The target is a putative acyl carrier protein from Frankia: MTTDADILRQITEIVARELAVPAESLAADTDLRAIEGADSVRLLRVVARVEQTWDVELDDEDVFTVSSVSELAAVVGTALQVKAA

The starting design is a 93-residue minibinder: SPEERAERLDLRRRMLRRLRGVIERLGPEVLEEVRRRLERGLTEEEAERLARENMSDRANARAMRDFLVFLKEEADEGLSVEDLAEVVRRVAQ

Predicted starting complex, target first:
């Protein structure tokens, strides 16, 4: 069963892996672009990993406006609801 | 392993699909110039300059730079110029 908390946890782990930071250093409201080591290609890879994990396509406008792990989780949750409809 | 390879290919396709909006905003003339520069070895400095020269908006210039860096990384990992040109054409459609 996929829950919002499960989505948030998994996205946190994806971000930690791709940006090479400890998952414990990330909070739901951490600004993704302020993380040390973040660059555009790594963040692009984060989004691709997220899409791969839940087999969704996220809109460019949503991706451009997301700044935190929790915001990305919300976008994923919305995409999953649309996919299920 | 085969599973790891398939996962990497799928990731690459998703990254390229995400860049489609950037590519569509660039137009075919800029895309062909990108292809020609990739054949000669694109540097990060050249990618930045090409992005500034071909995009009037800062957000679009950043997206263009990210796209060019991604293509350079794929070429450095051994993806042929012909394969990259085909990817650019398919995404531009």
């Amino acid at each position: 069963m996929t829950t919002d908390a499960d989505i948030l946890r998994q996205i946190t782990e994806i971000v930690a892996r791709e940006l090479a930071v400890p998952a414990e250093s990330l909070a739901a409201d951490t600004d993704l672009r302020a993380i040390e080591g973040a660059d555009s290609v790594r963040l692009l890879r984060v989004v691709a990993r997220v899409e791969q994990t839940w087999d969704v396509e996220l809109d460019d406008e949503d991706v451009f406006t997301v700044s935190s792990v929790s915001e990305l989780a919300a976008v994923v949750g919305t995409a999953l609801q649309v996919k299920a409809a | 392993s085969p599973e790891e390879r398939a996962e990497r290919l799928d990731l690459r396709r998703r990254m390229l699909r995400r860049l489609r909006g950037v590519i569509e905003r660039l137009g075919p003339e800029v895309l062909e110039e990108v292809r020609r520069r990739l054949e000669r070895g694109l540097t990060e400095e050249e990618a930045e300059r090409l992005a500034r020269e071909n995009m009037s908006d800062r957000a679009n210039a950043r997206a263009m730079r990210d796209f060019l860096v991604f293509l350079k990384e794929e070429a450095d990992e051994g993806l042929s110029v012909e394969d990259l040109a085909e990817v650019v054409r398919r995404v531009a459609q």

The site spans target residues Asp39 to Val63. It combines a hydrophobic patch (Val41, Leu44, Val47, Ala48) with basic residues (Arg42, Arg45, Arg49) and an acidic stretch (Glu51, Asp55, Glu57, Asp60). Binder helix 1 covers most of it, while helix 4 meets target Ser40, Val41 and Arg45. All structures and outcomes here are computed predictions, untested by experiment.

## Trial 1: R12V + R18H

The R12V + R18H variant is predicted to bind far better than the starting design and becomes the current lead. In helix 1, His18 replaces arginine's salt bridges to target Glu51 and Asp60 with hydrogen bonds, and lies against target Leu44, Val63 and Phe64. Binder Arg13 gains a salt bridge to target Glu57, while position 12 has no stable contact before or after. A compact ring may suit this partly hydrophobic spot, but the two edits' effects cannot be separated.

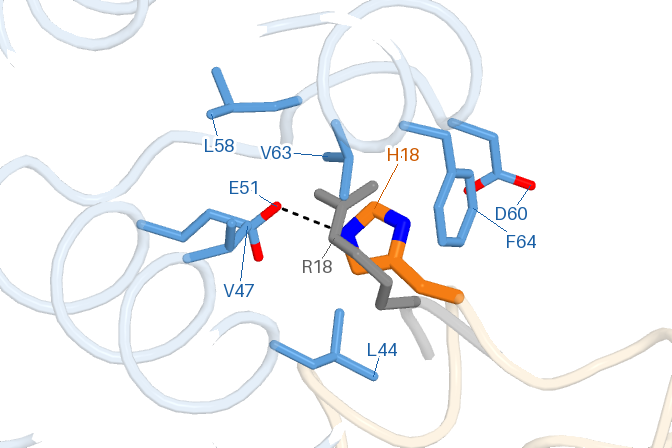
R18H, with the old side chain gray, the new one orange, and target residues including Leu44, Glu51, Asp60 and Phe64 blue. Throughout, dashed lines are the polar contacts of just the one model drawn; the text counts only contacts that most of the models share.

## Trial 2: E7K + R17P

For E7K + R17P, predicted affinity stays level with the current lead, which is retained. Binder position 7 hydrogen-bonds to target Gln52 through its backbone with either side chain. Pro17 gives up salt bridges to target Glu51 and Glu57, and the contacts do not explain why no cost appears.

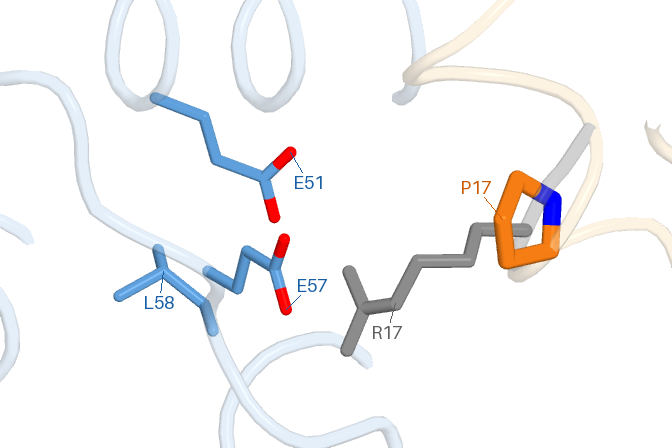
R17P beside target Glu51, Glu57 and Leu58.

## Trial 3: L11D + E74I

With L11D + E74I, binding is expected to deteriorate sharply. Binder Leu11 rests against target Arg45, Ala48 and Arg49; aspartate substitutes a salt bridge to Arg49, and its helix 1 neighbours lose contacts with target Gln52. Ile74, in helix 4, only grazes target Arg45. An acid at position 11 may unsettle the interface, although neither edit is isolated.

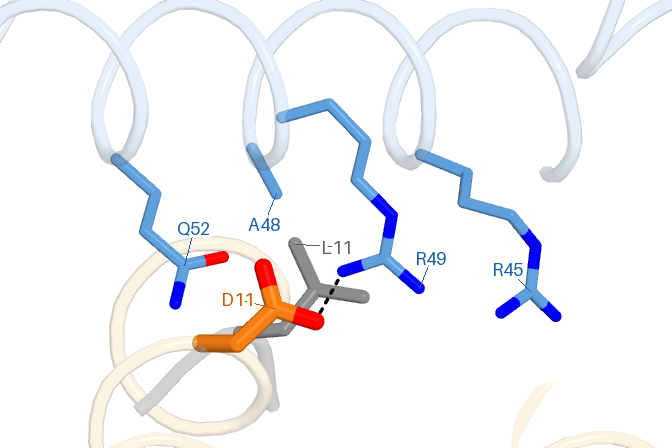
L11D beside target Arg45, Ala48, Arg49 and Gln52.

## Trial 4: D76E

The complex bearing D76E is predicted to be about as tight as with the current lead, which stands. Neither acid at this helix 4 position makes a lasting contact with the target.

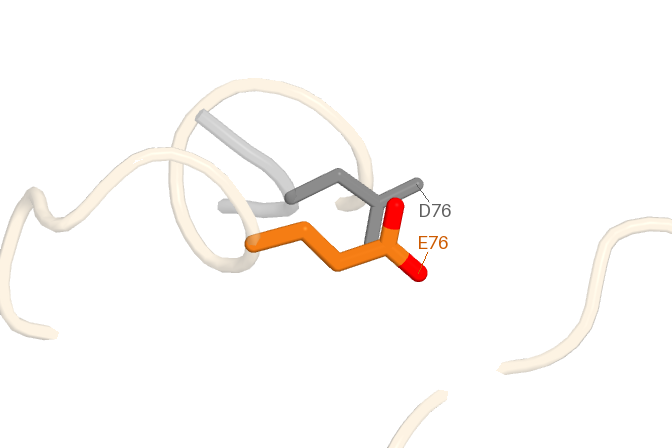
D76E, with no target residue near enough to draw.

## Trial 5: L11Q

The L11Q variant is predicted to bind about as well as the current lead and is not kept. Binder Gln11 exchanges leucine's packing for a hydrogen bond to target Arg49, suggesting that a neutral polar contact can compensate here.

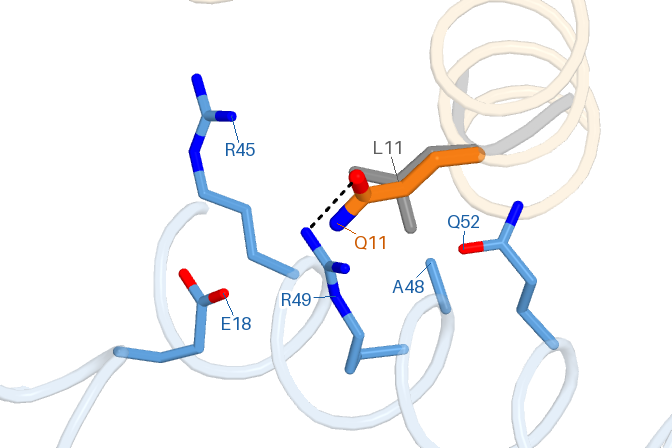
L11Q beside target Glu18, Arg45, Ala48, Arg49 and Gln52.

## Trial 6: E7Y + R14E

For E7Y + R14E, computed affinity falls far below that of the current lead. Binder Arg14 forms salt bridges with target Glu51 and Asp55 and a hydrogen bond to the Val56 backbone. Glutamate loses these and puts negative charge near Glu51. Binder Tyr7 trades a backbone hydrogen bond to target Gln52 for packing, and hydrogen-bonds to target Arg49. Charge reversal is a plausible cause, though tyrosine may contribute.

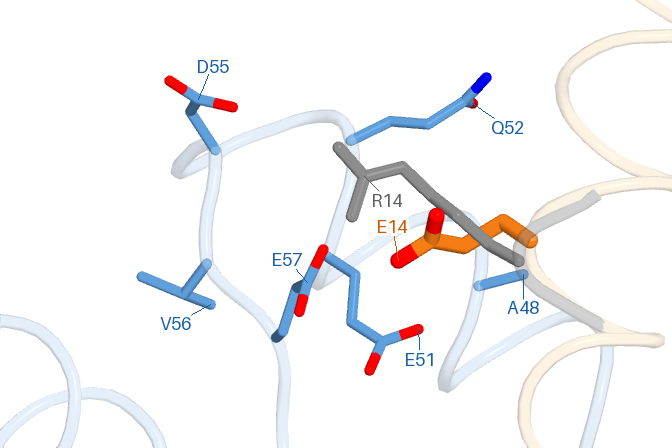
R14E beside target Ala48, Glu51, Asp55 and Val56.

## Trial 7: R14E + M15D

With R14E + M15D, predicted binding deteriorates greatly. The variant cannot be placed reliably on the target, so its contacts are unknown. Besides replacing binder Arg14, it puts a charge where binder Met15 covers target Leu44 and Arg45, and either change could be damaging.

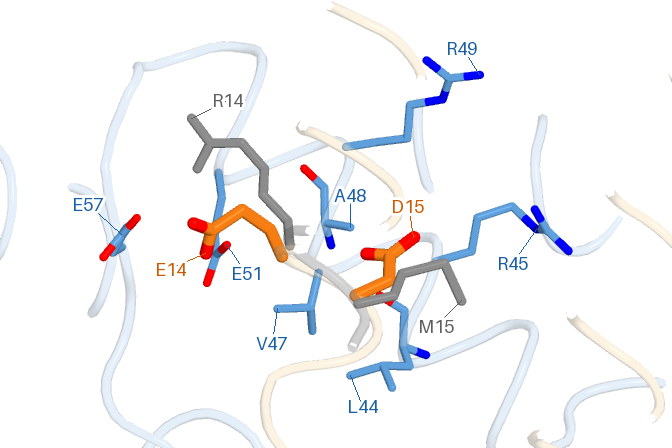
R14E + M15D laid onto the current lead's pose, beside target Leu44, Arg45, Ala48 and Glu51.

## Trial 8: E24R

The complex bearing E24R is predicted to be tighter, and this variant becomes the current lead. Position 24, in helix 1, has no persistent target contact with either residue, but binder Glu73 gains a salt bridge to target Arg42. The benefit appears indirect, perhaps arising from overall charge or helix positioning.

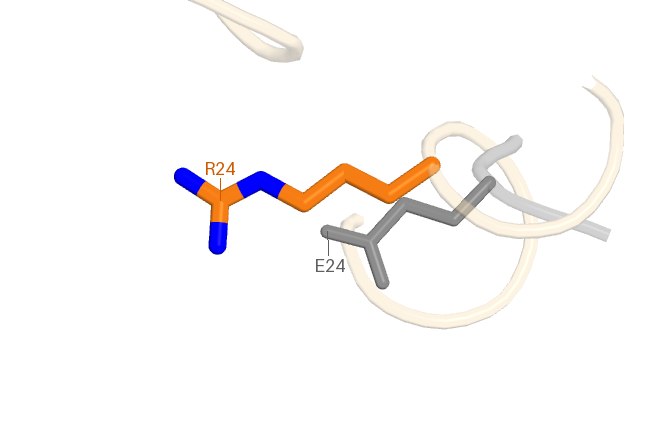
E24R, with no target residue near enough to draw.

## Trial 9: R17P

The R17P variant is predicted to bind worse than the current lead. Binder Arg17 pairs with target Glu51 and Glu57 and hydrogen-bonds to the Leu58 backbone, whereas proline merely brushes target Asp60 and may distort helix 1. Binder Arg13, Arg14 and Glu73 also lose salt bridges. The contrast with trial 2 could reflect either E7K or the different lead.

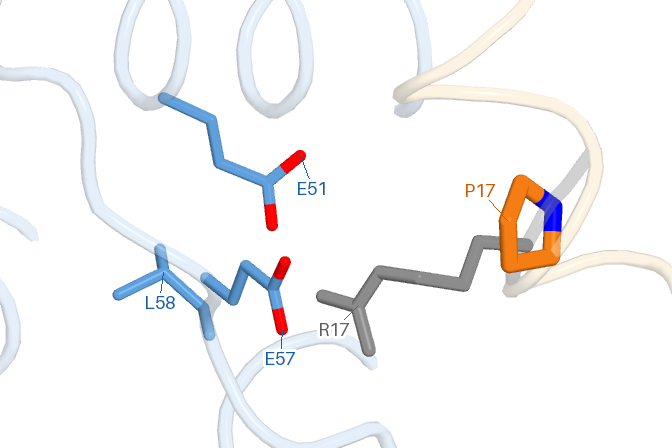
R17P beside target Glu51, Glu57 and Leu58.

## Trial 10: L11F

For L11F, predicted affinity rises, and the edit joins the current lead. Binder Leu11 contacts target Ala48 and Arg49 in this background, and phenylalanine also reaches Arg45. Its broad ring probably covers the alanine and flanking arginines more fully. Nearby, binder Met15 gains target Val41, and binder His18 shifts from target Val63 to Val47.

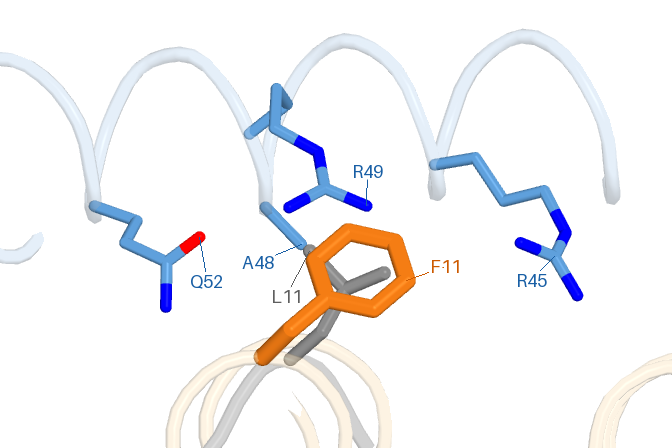
L11F beside target Arg45, Ala48, Arg49 and Gln52.

## Trial 11: R14M

With R14M, binding is expected to weaken. Binder Met14 still lies against target Glu51 and Gln52, but loses the salt bridge to Asp55 and the hydrogen bonds to the Glu51 and Val56 backbones. A long side chain apparently supplies only part of what arginine offers.

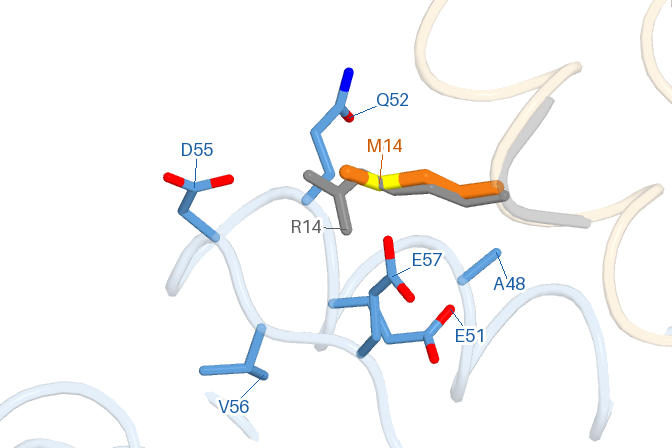
R14M beside target Glu51, Gln52, Asp55 and Val56.

## Trial 12: F11E

The complex bearing F11E is predicted to be far looser than with the current lead. Binder Glu11 forms a salt bridge with target Arg49, but loses the ring's packing and approaches target Glu18. Since glutamine is tolerated in place of leucine, the negative charge is probably a substantial part of the penalty.

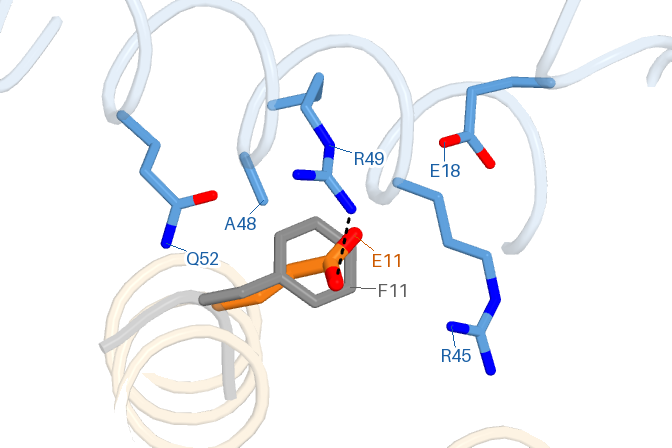
F11E beside target Glu18, Arg45, Ala48, Arg49 and Gln52.

## Trial 13: R14P

The R14P variant is predicted to bind far worse, and no dependable model of its complex emerges. Proline cannot reproduce arginine's bonds to target Glu51, Asp55 and Val56. It may also bend helix 1, which would fit a larger loss than with methionine.

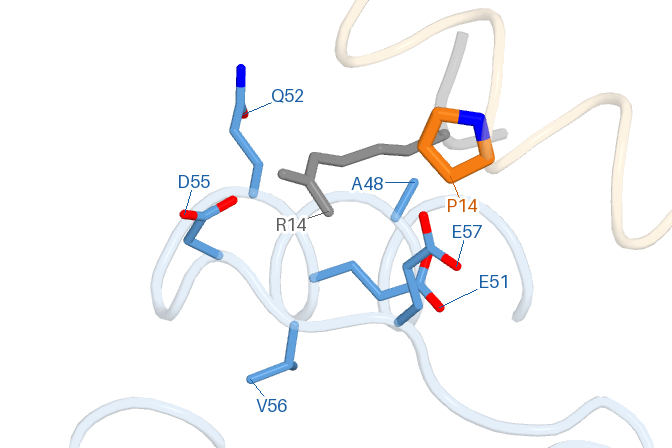
R14P beside target Glu51, Gln52, Asp55 and Val56.

## Trial 14: R17N

For R17N, modelled affinity falls relative to the current lead. Binder Asn17 only skims target Glu57 and Asp60, losing arginine's salt bridges and its hydrogen bond to target Leu58. As asparagine lacks proline's backbone constraint, this suggests that arginine's reach and charge matter in this lead.

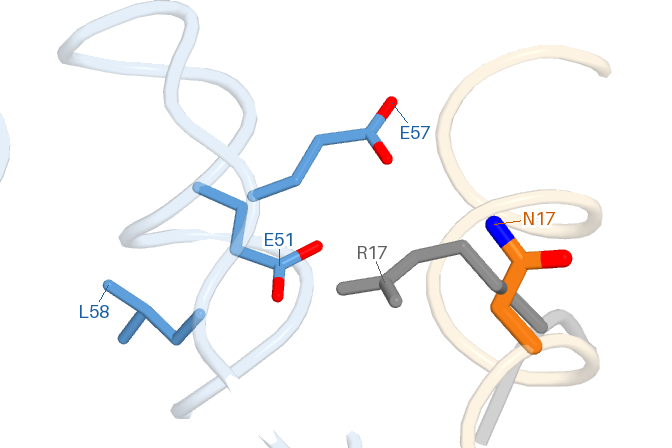
R17N beside target Glu51, Glu57 and Leu58.

## Trial 15: R65H

With R65H, predicted binding is essentially unchanged, and the current lead stands. Arg65, in helix 4, has only marginal contact with target Asp39 and Val41, so little seems lost when histidine engages neither.

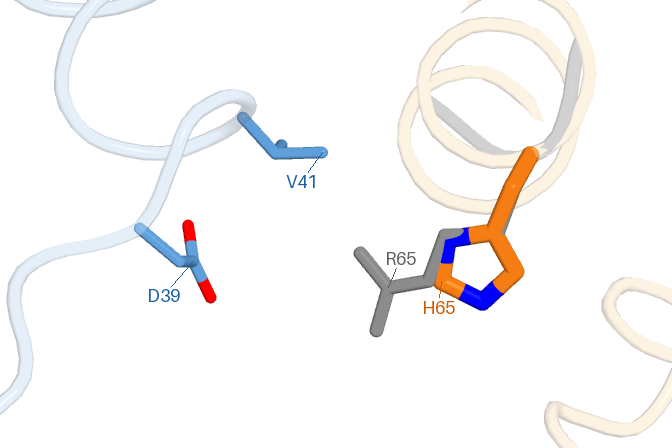
R65H beside target Asp39 and Val41.

## Trial 16: D66E

The complex bearing D66E is predicted to be looser. Binder Glu66 keeps the hydrogen bond to target Ser40 and the contact with Val41, but no longer packs against Ser40. Binder Phe70 and Glu73 also lose packing against target Arg45, so the extra methylene may displace helix 4.

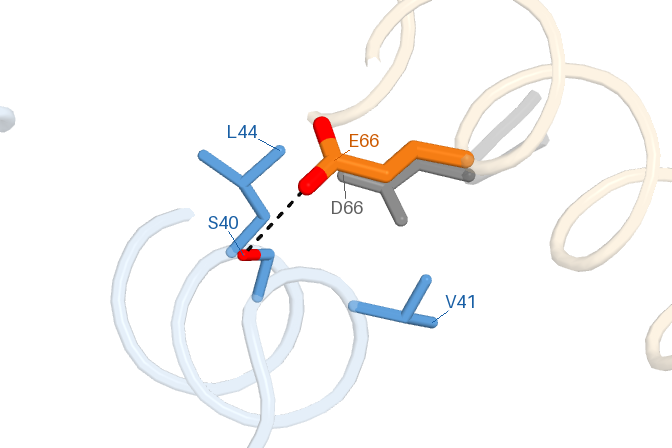
D66E beside target Ser40, Val41 and Leu44.

## Trial 17: F11S + R17E

The F11S + R17E variant is predicted to bind worse than the current lead. Binder Ser11 loses the ring's packing and scarcely reaches target Ala48 and Gln52, while binder Glu17 keeps none of arginine's contacts with the acidic stretch. Either loss could account for the decline.

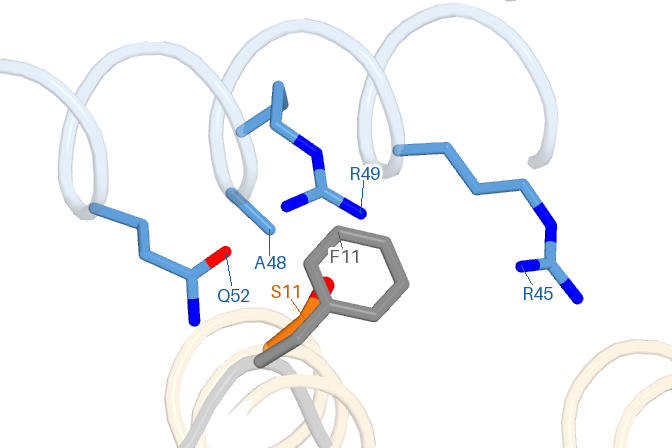
F11S beside target Arg45, Ala48, Arg49 and Gln52.

## Final design and site preferences

The best design carries L11F + R12V + R18H + E24R and is predicted to bind far better than the start. Its sequence is: SPEERAERLDFVRRMLRHLRGVIRRLGPEVLEEVRRRLERGLTEEEAERLARENMSDRANARAMRDFLVFLKEEADEGLSVEDLAEVVRRVAQ

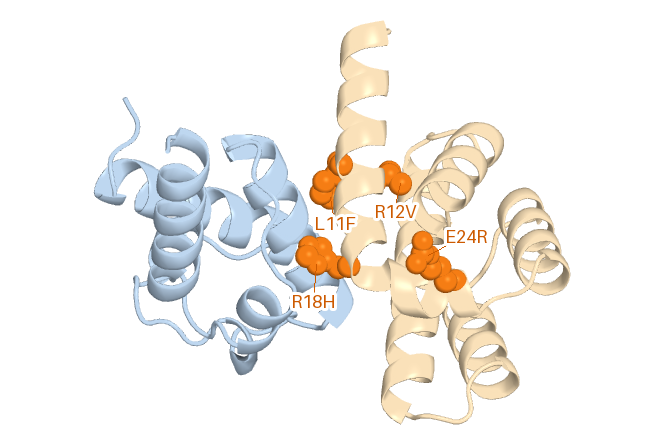
The final complex, with the target pale blue, the binder pale orange and side chains that differ from the start as orange spheres.

The predictions favor a helix 1 that combines hydrophobic packing with positive charge facing the target's acidic stretch. Binder position 11 does best with phenylalanine over target Arg45, Ala48 and Arg49. Positions 14 and 17 do best with arginine, which reaches both carboxylates and backbone on the target. Binder Met15, His18 and Leu19 cover target Leu44, with histidine also hydrogen-bonding to target Glu51 and Asp60, although its benefit is seen only together with Val12. Binder Arg24 is favored without direct contact.

On helix 4, the predictions favor the short Asp66 against target Ser40. Binder Glu73 and Glu74 pair with target arginines, while positions 65 and 76 tolerate the edits tried. The predictions disfavor acids at binder position 11 even when they form a salt bridge, replacement of Arg14 (especially by proline and probably by glutamate), loss of Arg17 in the later leads, and a longer acid at position 66.